The target was diadenosine tetraphosphate hydrolase from Ignavibacteria, possibly one domain of it.

Target sequence: MSEYIFKDEIVFISNAFTIGQDWECPIPAFFILVPNRKIRTIDELTEEEASEYIFLVRKLRKGMKDILNIQDVYFFQNEDTKHNYHLWIFPRHSWMEPFGKEIKSVKPIMDYSIKEMMKENVLAEVRSCVQKMKLFMNNR

Starting nanobody, numbered sequentially along the chain, as is the target: QVQLVESGGGLVRTGGSLRLSCAASGSTSGPKIFKWYRQAPGLQREWIATILIDGRTNYASSVEGRFTGSRENEETVYLYLNNLEPEDTAVYYCEVLVWSELLTYWGQGTQVTVSS

Computed backbone of the complex, before any changes:
């Protein structure tokens, strides 16, 4: 029973945004950025929020590259659910190659992670990535 | 389904104090961001405080120095209203963003009335 073990693996908190590890998938460095107030679509951000948003996305991506050695990511977001706005920052790891590339590979990879990767060594790697990124995001 | 219950409102004299509480029940465990709003008769709802996941708080300039927010635990927060004035009379609302649900919920509100 480890499907929600990442509910509190938070990387960064500001007045306007929270960034954390995906709470269901044990994929190291799979981050989600969430505005702290209720918005549905990105055009609802104020100018100040939009400036911080892009700053945080740039900083997060830099840390994923420089600290975690993640060379490729997917950024995506959907508006066709009842959920508040949230941005997925999905890492490409070498073990994902058998699933193919492009956005269509994401769902199979996520399903595989839930089914096959709920192991203590993987969970430890997830937490390690979170701790490294927490230090980076909060001290620069 | 998440239910937010505000409590602690009431009638107080000018200069008095109250503690409001907001409790979320039925929510998924995990990080929550709480906000306090108020709405006086005939006015727009006004943001007054945010209580972040880690307990840090932020305030609207209209209440800073007089109101204090705090977090007791994952599901419960407080708003301490000090040095109340008649202009603070309003229905006070709590809002919660439940991070693991990516959804926001509102309470029904609690009335605060400040008499001169």
């Amino acid at each position: 029973m480890s499907e929600y073990i990442f509910k509190d693996e938070i990387v960064f908190i500001s007045n306007a945004f929270t960034i954390g590890q995906d709470w269901e998938c044990p994929i190291p460095a799979f981050f989600i950025l969430v505005p702290n107030r209720k918005i549905r679509t990105i055009d609802e951000l104020t100018e100040e929020e939009a400036s911080e948003y892009i700053f945080l996305v740039r900083k997060l991506r830099k840390g994923m590259k420089d600290i975690l050695n993640i060379q490729d990511v997917y950024f995506f977001q959907n508006e066709d659910t009842k959920h508040n706005y949230h941005l997925w920052i999905f890492p490409r790891h070498s073990w994902m190659e058998p699933f193919g590339k492009e956005i269509k590979s994401v769902k199979p990879i996520m399903d595989y992670s839930i089914k096959e990767m709920m192991k203590e060594n993987v969970l430890a790697e997830v937490r390690s990535c979170v701790q490294k990124m927490k230090l980076f995001m909060n001290n620069r | 389904q998440v239910q937010l219950v505000e409590s602690g409102g009431g009638l107080v004299r000018t200069g008095g104090s109250l503690r409001l509480s907001c409790a979320a029940s039925g929510s998924t465990s995990g990080p929550k961001i709480f906000k306090w709003y108020r709405q006086a008769p005939g006015l727009q709802r006004e943001w007054i405080a945010t209580i972040l996941i880690d307990g840090r708080t932020n305030y609207a300039s209209s209440v800073e120095g007089r109101f204090t927010g705090s977090r007791e635990n994952e599901e419960t927060v407080y708003l301490y209203l000090n040095n109340l004035e008649p202009e603070d009379t309003a229905v006070y609302y709590c809002e919660v963003l439940v991070w693991s649900e990516l959804l926001t919920y509102w309470g029904q509100g609690t009335q605060v009335t400040v008499s001169s």

All structures and outcomes here were computed, not measured, with each variant judged at its predicted binding interface.

## Leucine at 56

The first variant had leucine in place of Arg56, a CDR2 residue of the binder that hydrogen-bonded to the backbone of the target's Ile13. It ranked far lower than the starting design, which remained the reference. Leu56 found no lasting contact, although the binder's Trp99 picked up the target's Ile32. A leucine side chain cannot donate a hydrogen bond, and losing that bond was the likely cost.

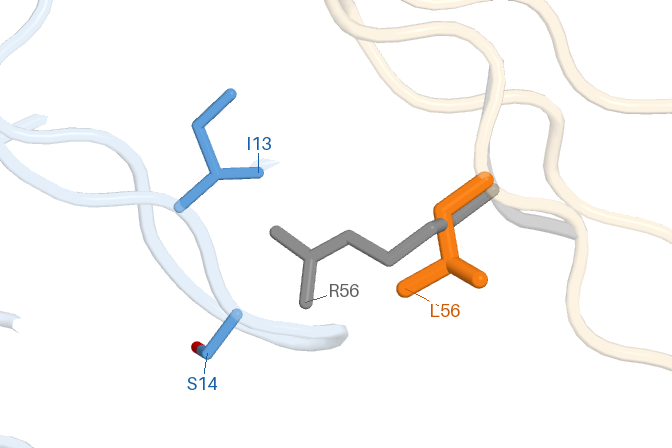
Leucine (orange) in place of Arg56 (gray), with the target's Ile13 and Ser14 in blue. In every panel, a dashed line is a polar contact in that particular model; the discussion ignores those that don't recur across predictions.

## Glycine at 58

Nearby in CDR2, glycine went in place of Asn58, which lay against the target's Asn15 and hydrogen-bonded to it. This variant ranked lower and was dropped. Gly58 made no consistent contact, while Trp99 again reached the target's Ile32. Two asparagine amides can pair as donor and acceptor, so removing the side chain probably left Asn15 without a useful partner.

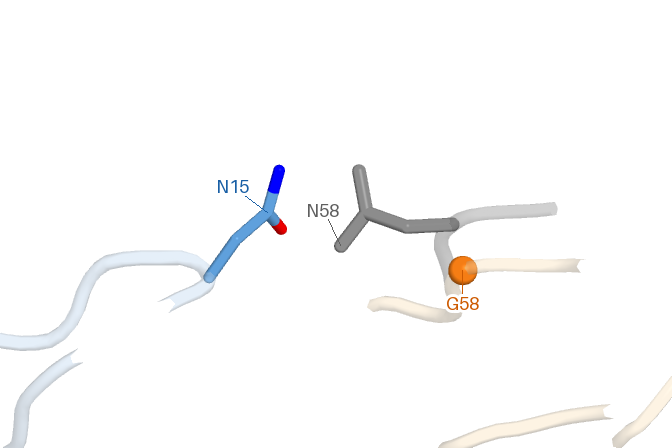
Glycine in place of Asn58, beside the target's Asn15.

## Phenylalanine at 102

In CDR3, phenylalanine was tried in place of Leu102. The leucine touched the target's Val34, His83 and His86, and its backbone hydrogen-bonded to that of Asn84. The variant ranked higher and became the reference.

Phe102 kept all of this and extended to the target's Ile32, suggesting that the ring filled the site more completely. Elsewhere, the binder's Lys35 bonded to the backbone of the target's Asn36. Trp99 also met Ile32, but it had done so in lower-ranked variants too.

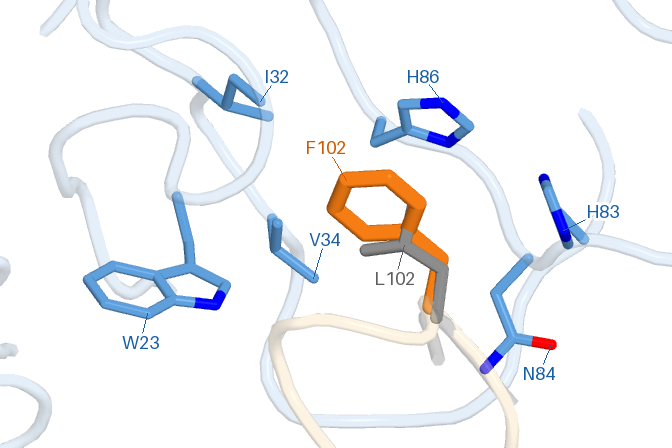
Phenylalanine in place of Leu102, among the target's Trp23, Ile32, Val34, His83, Asn84 and His86.

## Glutamine at 102

Next came glutamine in place of Phe102, whose ring rested on the target's Ile32, Val34, His83 and His86. The ranking fell, so phenylalanine stayed. Gln102 retained the backbone bond to Asn84 and traded His86 for Trp23. Other contacts shifted, with the binder's Leu97 leaving Asn36 and its Glu101 gaining a backbone bond to His83. A polar amide was probably a poorer match for this partly hydrophobic site.

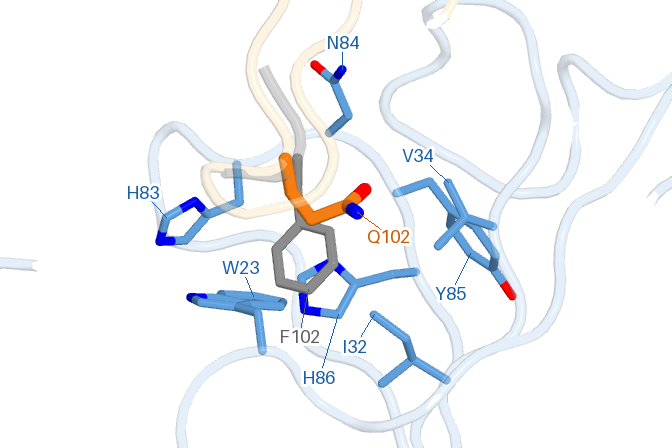
Glutamine in place of Phe102, with the target's Trp23, Ile32, Val34, His83, Asn84 and His86.

## Alanine at 56

Alanine in place of Arg56 removed a side chain that, in the reference, both touched the target's Ile13 and bonded to its backbone. The variant ranked far lower and was discarded. Its position on the target could not be predicted reliably. Since small and large nonpolar replacements both fared badly, arginine's reach and hydrogen bond probably helped anchor CDR2.

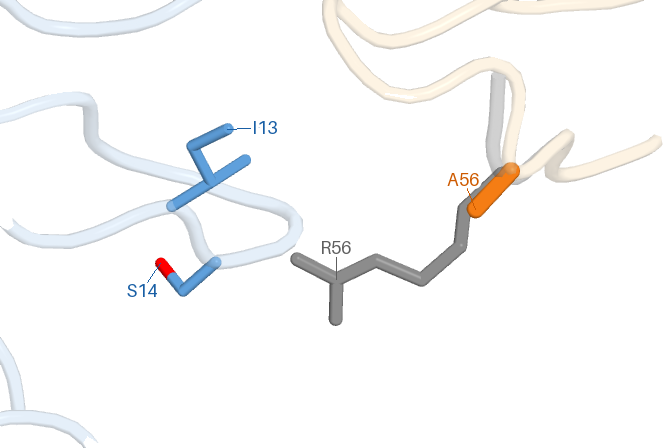
Alanine in place of Arg56, overlaid on the reference's pose near the target's Ile13 and Ser14.

## Methionine at 53

This variant carried methionine in place of Ile53, a CDR2 residue that sat against the target's Ile13 and Thr18. It ranked below the reference, which was retained. Met53 held on to Thr18 but exchanged Ile13 for Ile10. Both side chains are hydrophobic, so the difference probably lay in shape, with the longer, more flexible methionine fitting less snugly.

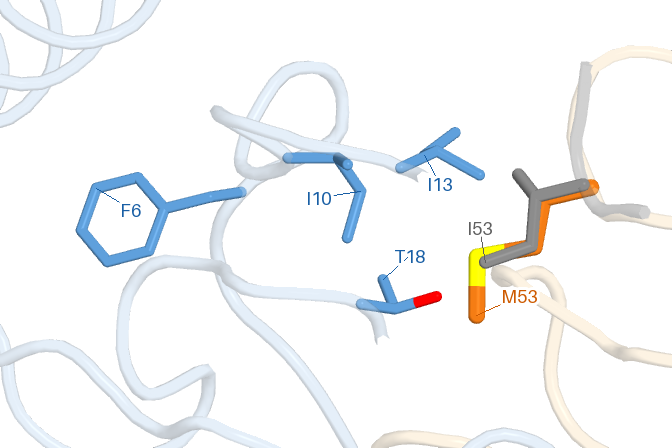
Methionine in place of Ile53, near the target's Phe6, Ile10, Ile13 and Thr18.

## Isoleucine at 103

Isoleucine was put in place of Leu103, which contacted the target's Lys82 and His83 from CDR3. A lower ranking followed, and leucine was kept. Ile103 touched the same residues, so the contacts did not explain the result. Branching closer to the backbone may have suited the loop less well.

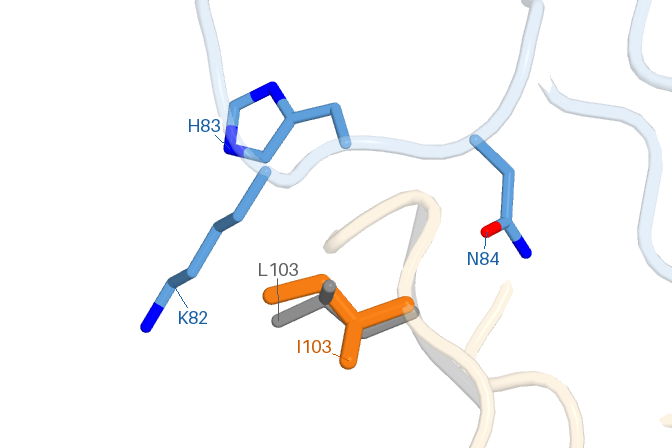
Isoleucine in place of Leu103, beside the target's Lys82, His83 and Asn84.

## Tyrosine at 53

With tyrosine in place of Ile53, an aromatic ring replaced the side chain lying on the target's Ile13 and Thr18. This ranked lower and was set aside. Tyr53 lost both partners and touched only Ile10, while the binder's Leu97 gained the target's Arg37. The ring was probably too bulky to settle where isoleucine had been.

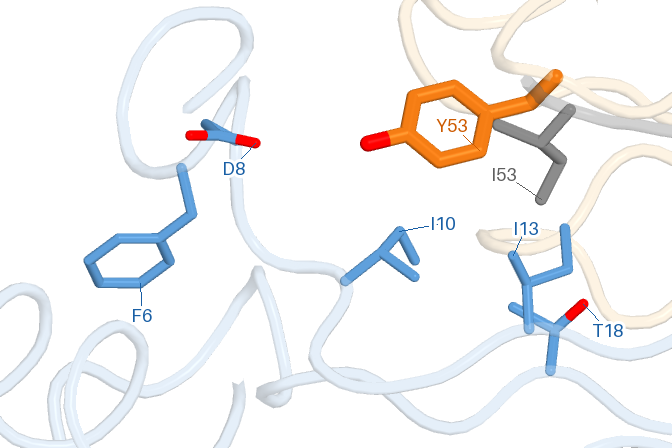
Tyrosine in place of Ile53, with the target's Phe6, Asp8, Ile10, Ile13 and Thr18.

## Phenylalanine at 52

One position earlier in CDR2, phenylalanine went in place of Leu52, which touched the target's Ile13. The variant ranked about level with the reference and was not adopted. Phe52 kept Ile13 and added Asn15, while the binder's Lys35 lost contact with the target's Arg37. This position apparently had room for a ring but gained little from one.

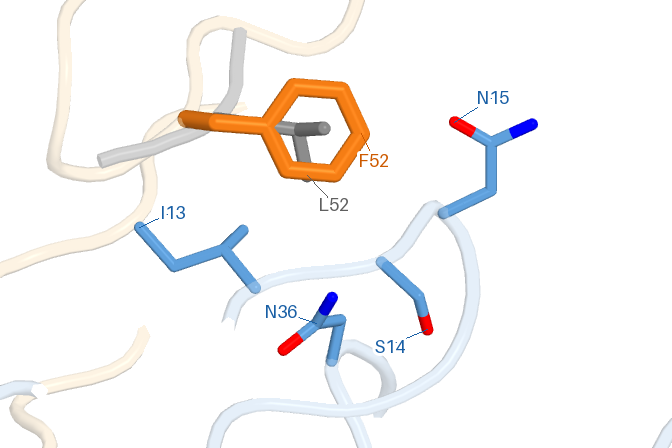
Phenylalanine in place of Leu52, near the target's Ile13, Ser14, Asn15 and Asn36.

## Arginine at 104

Arginine was tested in place of Thr104, a CDR3 residue that leaned on the target's Lys38 and hydrogen-bonded to Asn84. The variant ranked far lower, leaving the reference unchanged. No dependable arrangement of the complex emerged, so new contacts could not be assigned. The long side chain may have crowded the site, and its positive charge beside Lys38 could have added to the problem.

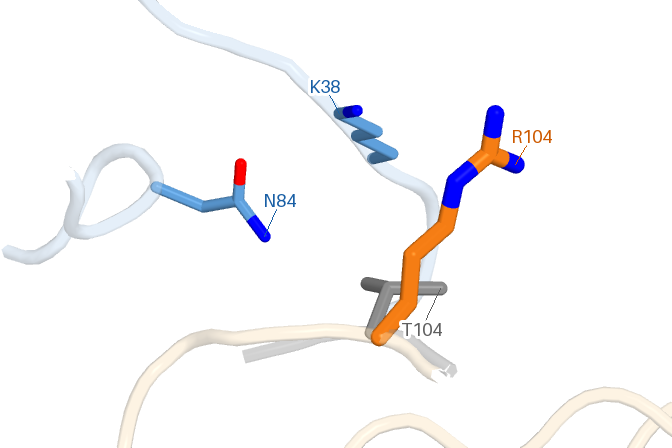
Arginine in place of Thr104, with the target's Lys38 and Asn84.

## Phenylalanine at 53

Another mutation put phenylalanine in place of Ile53, the binder's contact with the target's Ile13 and Thr18. It ranked far below the reference and was not kept. Phe53 touched Ile10 and Ile13 but lost Thr18, and Leu97 again met the target's Arg37.

Methionine, tyrosine and phenylalanine had each reached Ile10 while giving up at least one original partner. Compact isoleucine probably suited the site because it spanned Ile13 and Thr18 together. The contacts did not show why phenylalanine fared worse than tyrosine.

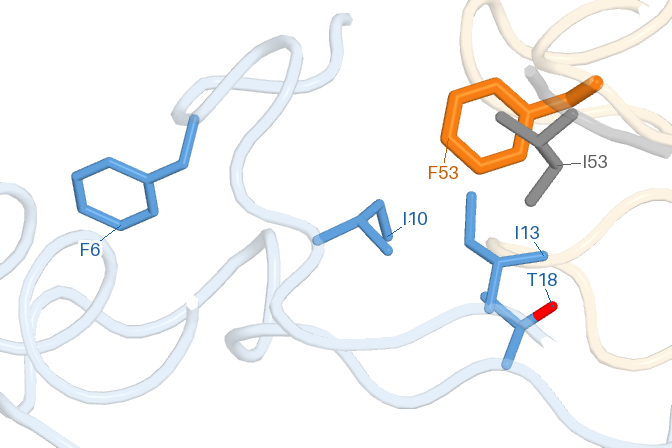
Phenylalanine in place of Ile53, among the target's Phe6, Ile10, Ile13 and Thr18.

## Glutamine at 104

Glutamine in place of Thr104 put a longer, neutral side chain where threonine touched the target's Lys38 and bonded to Asn84. The ranking dropped sharply, and threonine stayed. Gln104 preserved both interactions, so the contacts offered no explanation. Because a neutral replacement also did badly, size or shape was a likelier common cause than charge.

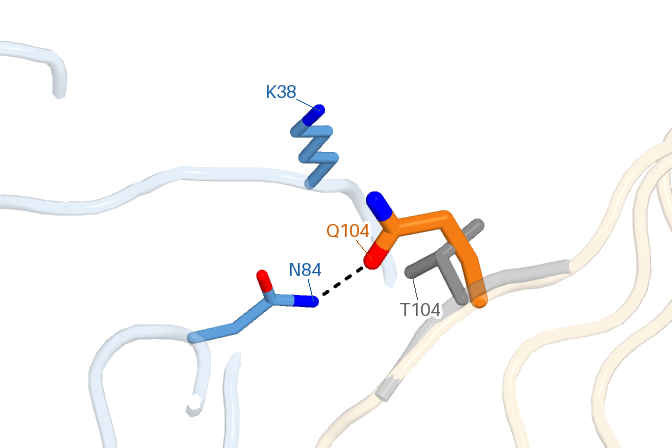
Glutamine in place of Thr104, beside the target's Lys38 and Asn84.

## Phenylalanine at 97

In this variant, phenylalanine stood in place of Leu97, a CDR3 residue in contact with the target's Asn36. It ranked lower and was not carried forward. Phe97 met Val34 and Asn84 instead, and the binder's Lys35 lost its bond to the Asn36 backbone. The larger ring seemed to disturb the fit around Asn36 without making up for it elsewhere.

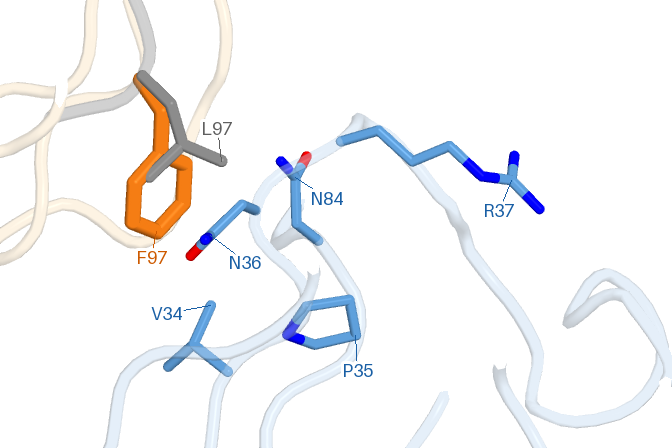
Phenylalanine in place of Leu97, with the target's Val34, Pro35, Asn36, Arg37 and Asn84.

## Arginine at 100

Arginine was introduced in place of Ser100, a CDR3 residue with no persistent target contact in the reference. This variant ranked higher and took over as the reference, with Phe102 still present.

Arg100 formed a salt bridge with the target's Glu9 and lay against Tyr4 and Trp23. The binder's Thr28, Pro31 and Leu97 also gained contacts, with Trp23, Glu9 and Arg37 respectively. Arginine probably suited this patch because its long side chain can rest on aromatic rings while its positive tip pairs with a carboxylate.

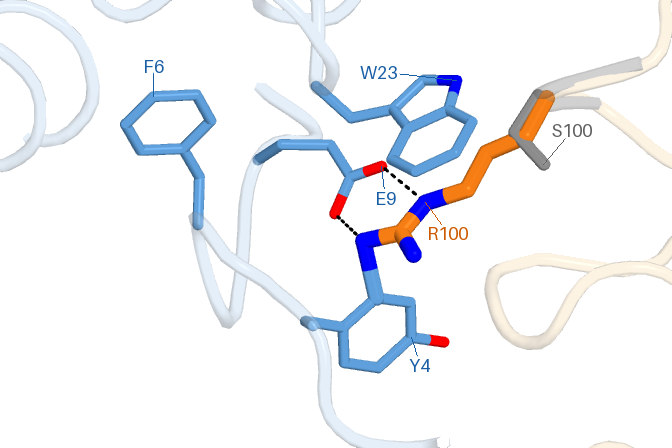
Arginine in place of Ser100, near the target's Tyr4, Phe6, Glu9 and Trp23.

## Alanine at 100

Alanine in place of Arg100 cut back the side chain that paired with the target's Glu9 and touched Tyr4 and Trp23. The variant ranked lower, so arginine was retained. Ala100 reached only Tyr4, and the binder's Thr28 and Pro31 lost Trp23 and Glu9. This suggested that the earlier gain came from arginine's own interactions rather than from removing serine.

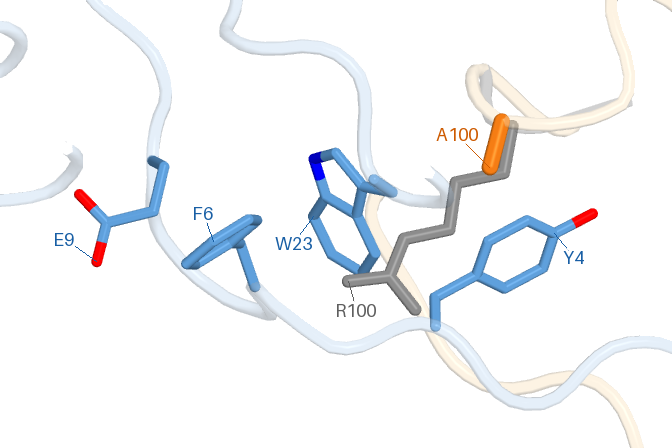
Alanine in place of Arg100, with the target's Tyr4, Phe6, Glu9 and Trp23.

## Asparagine at 31

In CDR1, asparagine went in place of Pro31, which rested against the target's Glu9 and Ile10. The ranking was essentially unchanged, and proline stayed. Asn31 hydrogen-bonded to Glu9 and still touched Ile10. However, the binder's Thr28 left Trp23 and its Lys35 lost the bond to Asn36, so gains and losses may have canceled.

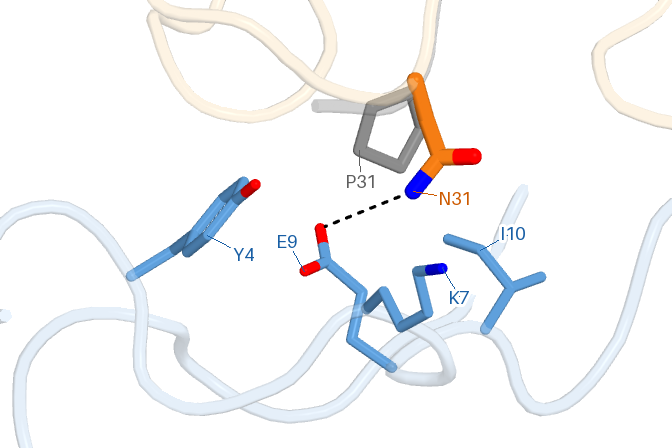
Asparagine in place of Pro31, near the target's Tyr4, Lys7, Glu9 and Ile10.

## Aspartate at 35

Aspartate in place of Lys35 reversed the charge of a CDR1 residue that hydrogen-bonded to the backbone of the target's Asn36. It ranked about the same, and the reference stood. Asp35 only grazed Asn36. The lysine's bond therefore seemed to contribute little, unlike the one from Arg56 to the target's backbone.

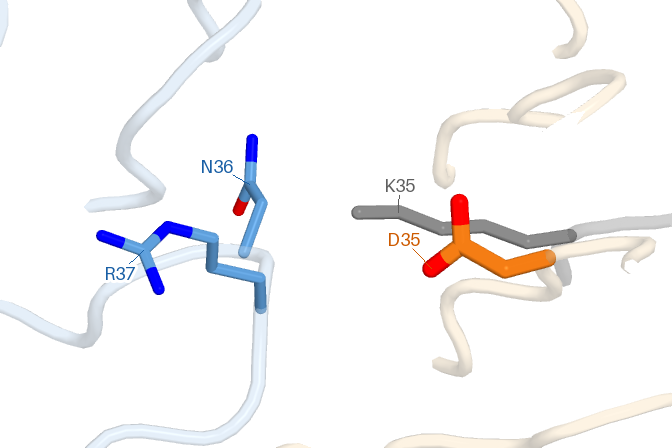
Aspartate in place of Lys35, beside the target's Asn36 and Arg37.

## Glutamate at 100

Glutamate was placed in place of Arg100, which lay on the target's Tyr4 and Trp23 and formed the salt bridge with Glu9. The variant ranked far lower and was dropped.

Glu100 still touched both aromatic residues, but the salt bridge vanished, as did the contacts of Thr28 with Trp23 and Pro31 with Glu9. The binder's framework Glu74 also came close to the target's like-charged Asp8. With arginine ahead of alanine and glutamate far behind, this acidic patch appeared to favor positive charge and penalize negative charge.

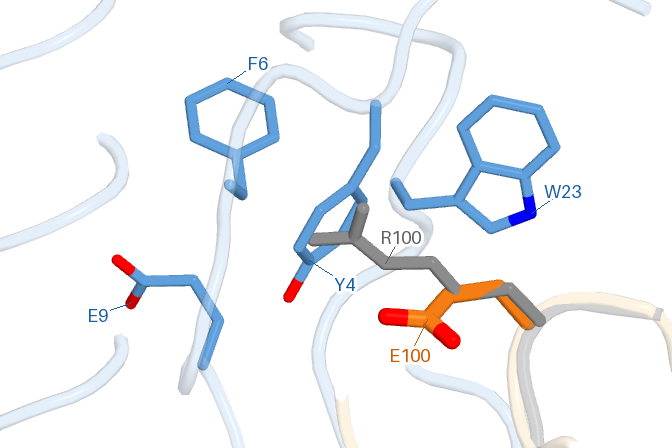
Glutamate in place of Arg100, with the target's Tyr4, Phe6, Glu9 and Trp23.

## The final design

The best design carried two CDR3 mutations, phenylalanine in place of Leu102 and arginine in place of Ser100. It ranked far higher than the start, and its interface was predicted with confidence.

Final sequence: QVQLVESGGGLVRTGGSLRLSCAASGSTSGPKIFKWYRQAPGLQREWIATILIDGRTNYASSVEGRFTGSRENEETVYLYLNNLEPEDTAVYYCEVLVWREFLTYWGQGTQVTVSS

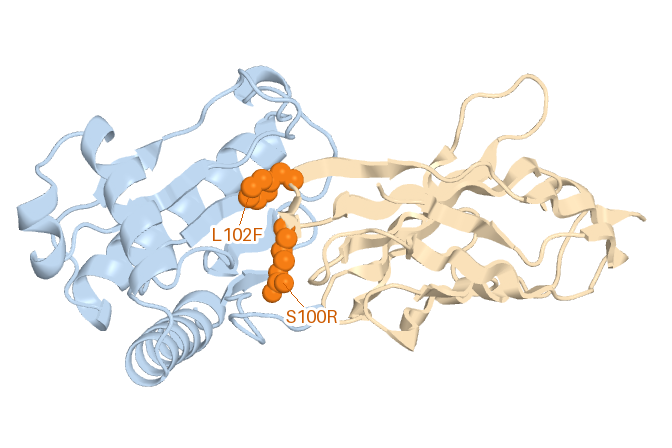
The final complex, with the target pale blue, the binder pale orange and the side chains that differ from the start as orange spheres.

## What the predictions favored

In CDR3, the predictions favored an aromatic ring at 102, against the target's Ile32, Val34, His83 and His86, and a long, positive side chain at 100, beside Glu9, Tyr4 and Trp23. Leucine was preferred at 97 and 103, and small threonine at 104. The binder's Trp99 contacted a broad patch from Ile10 to Val34, but was never mutated.

In CDR2, they favored arginine at 56 to bond with the target's Ile13 backbone, asparagine at 58 to pair with Asn15, and compact isoleucine at 53 to span Ile13 and Thr18. Binder positions 31, 35 and 52 each tolerated the one replacement tried.

The changes to avoid, by these predictions, were nonpolar residues at 56, negative charge at 100, long side chains at 104, rings at 53 or 97, and a polar amide at 102.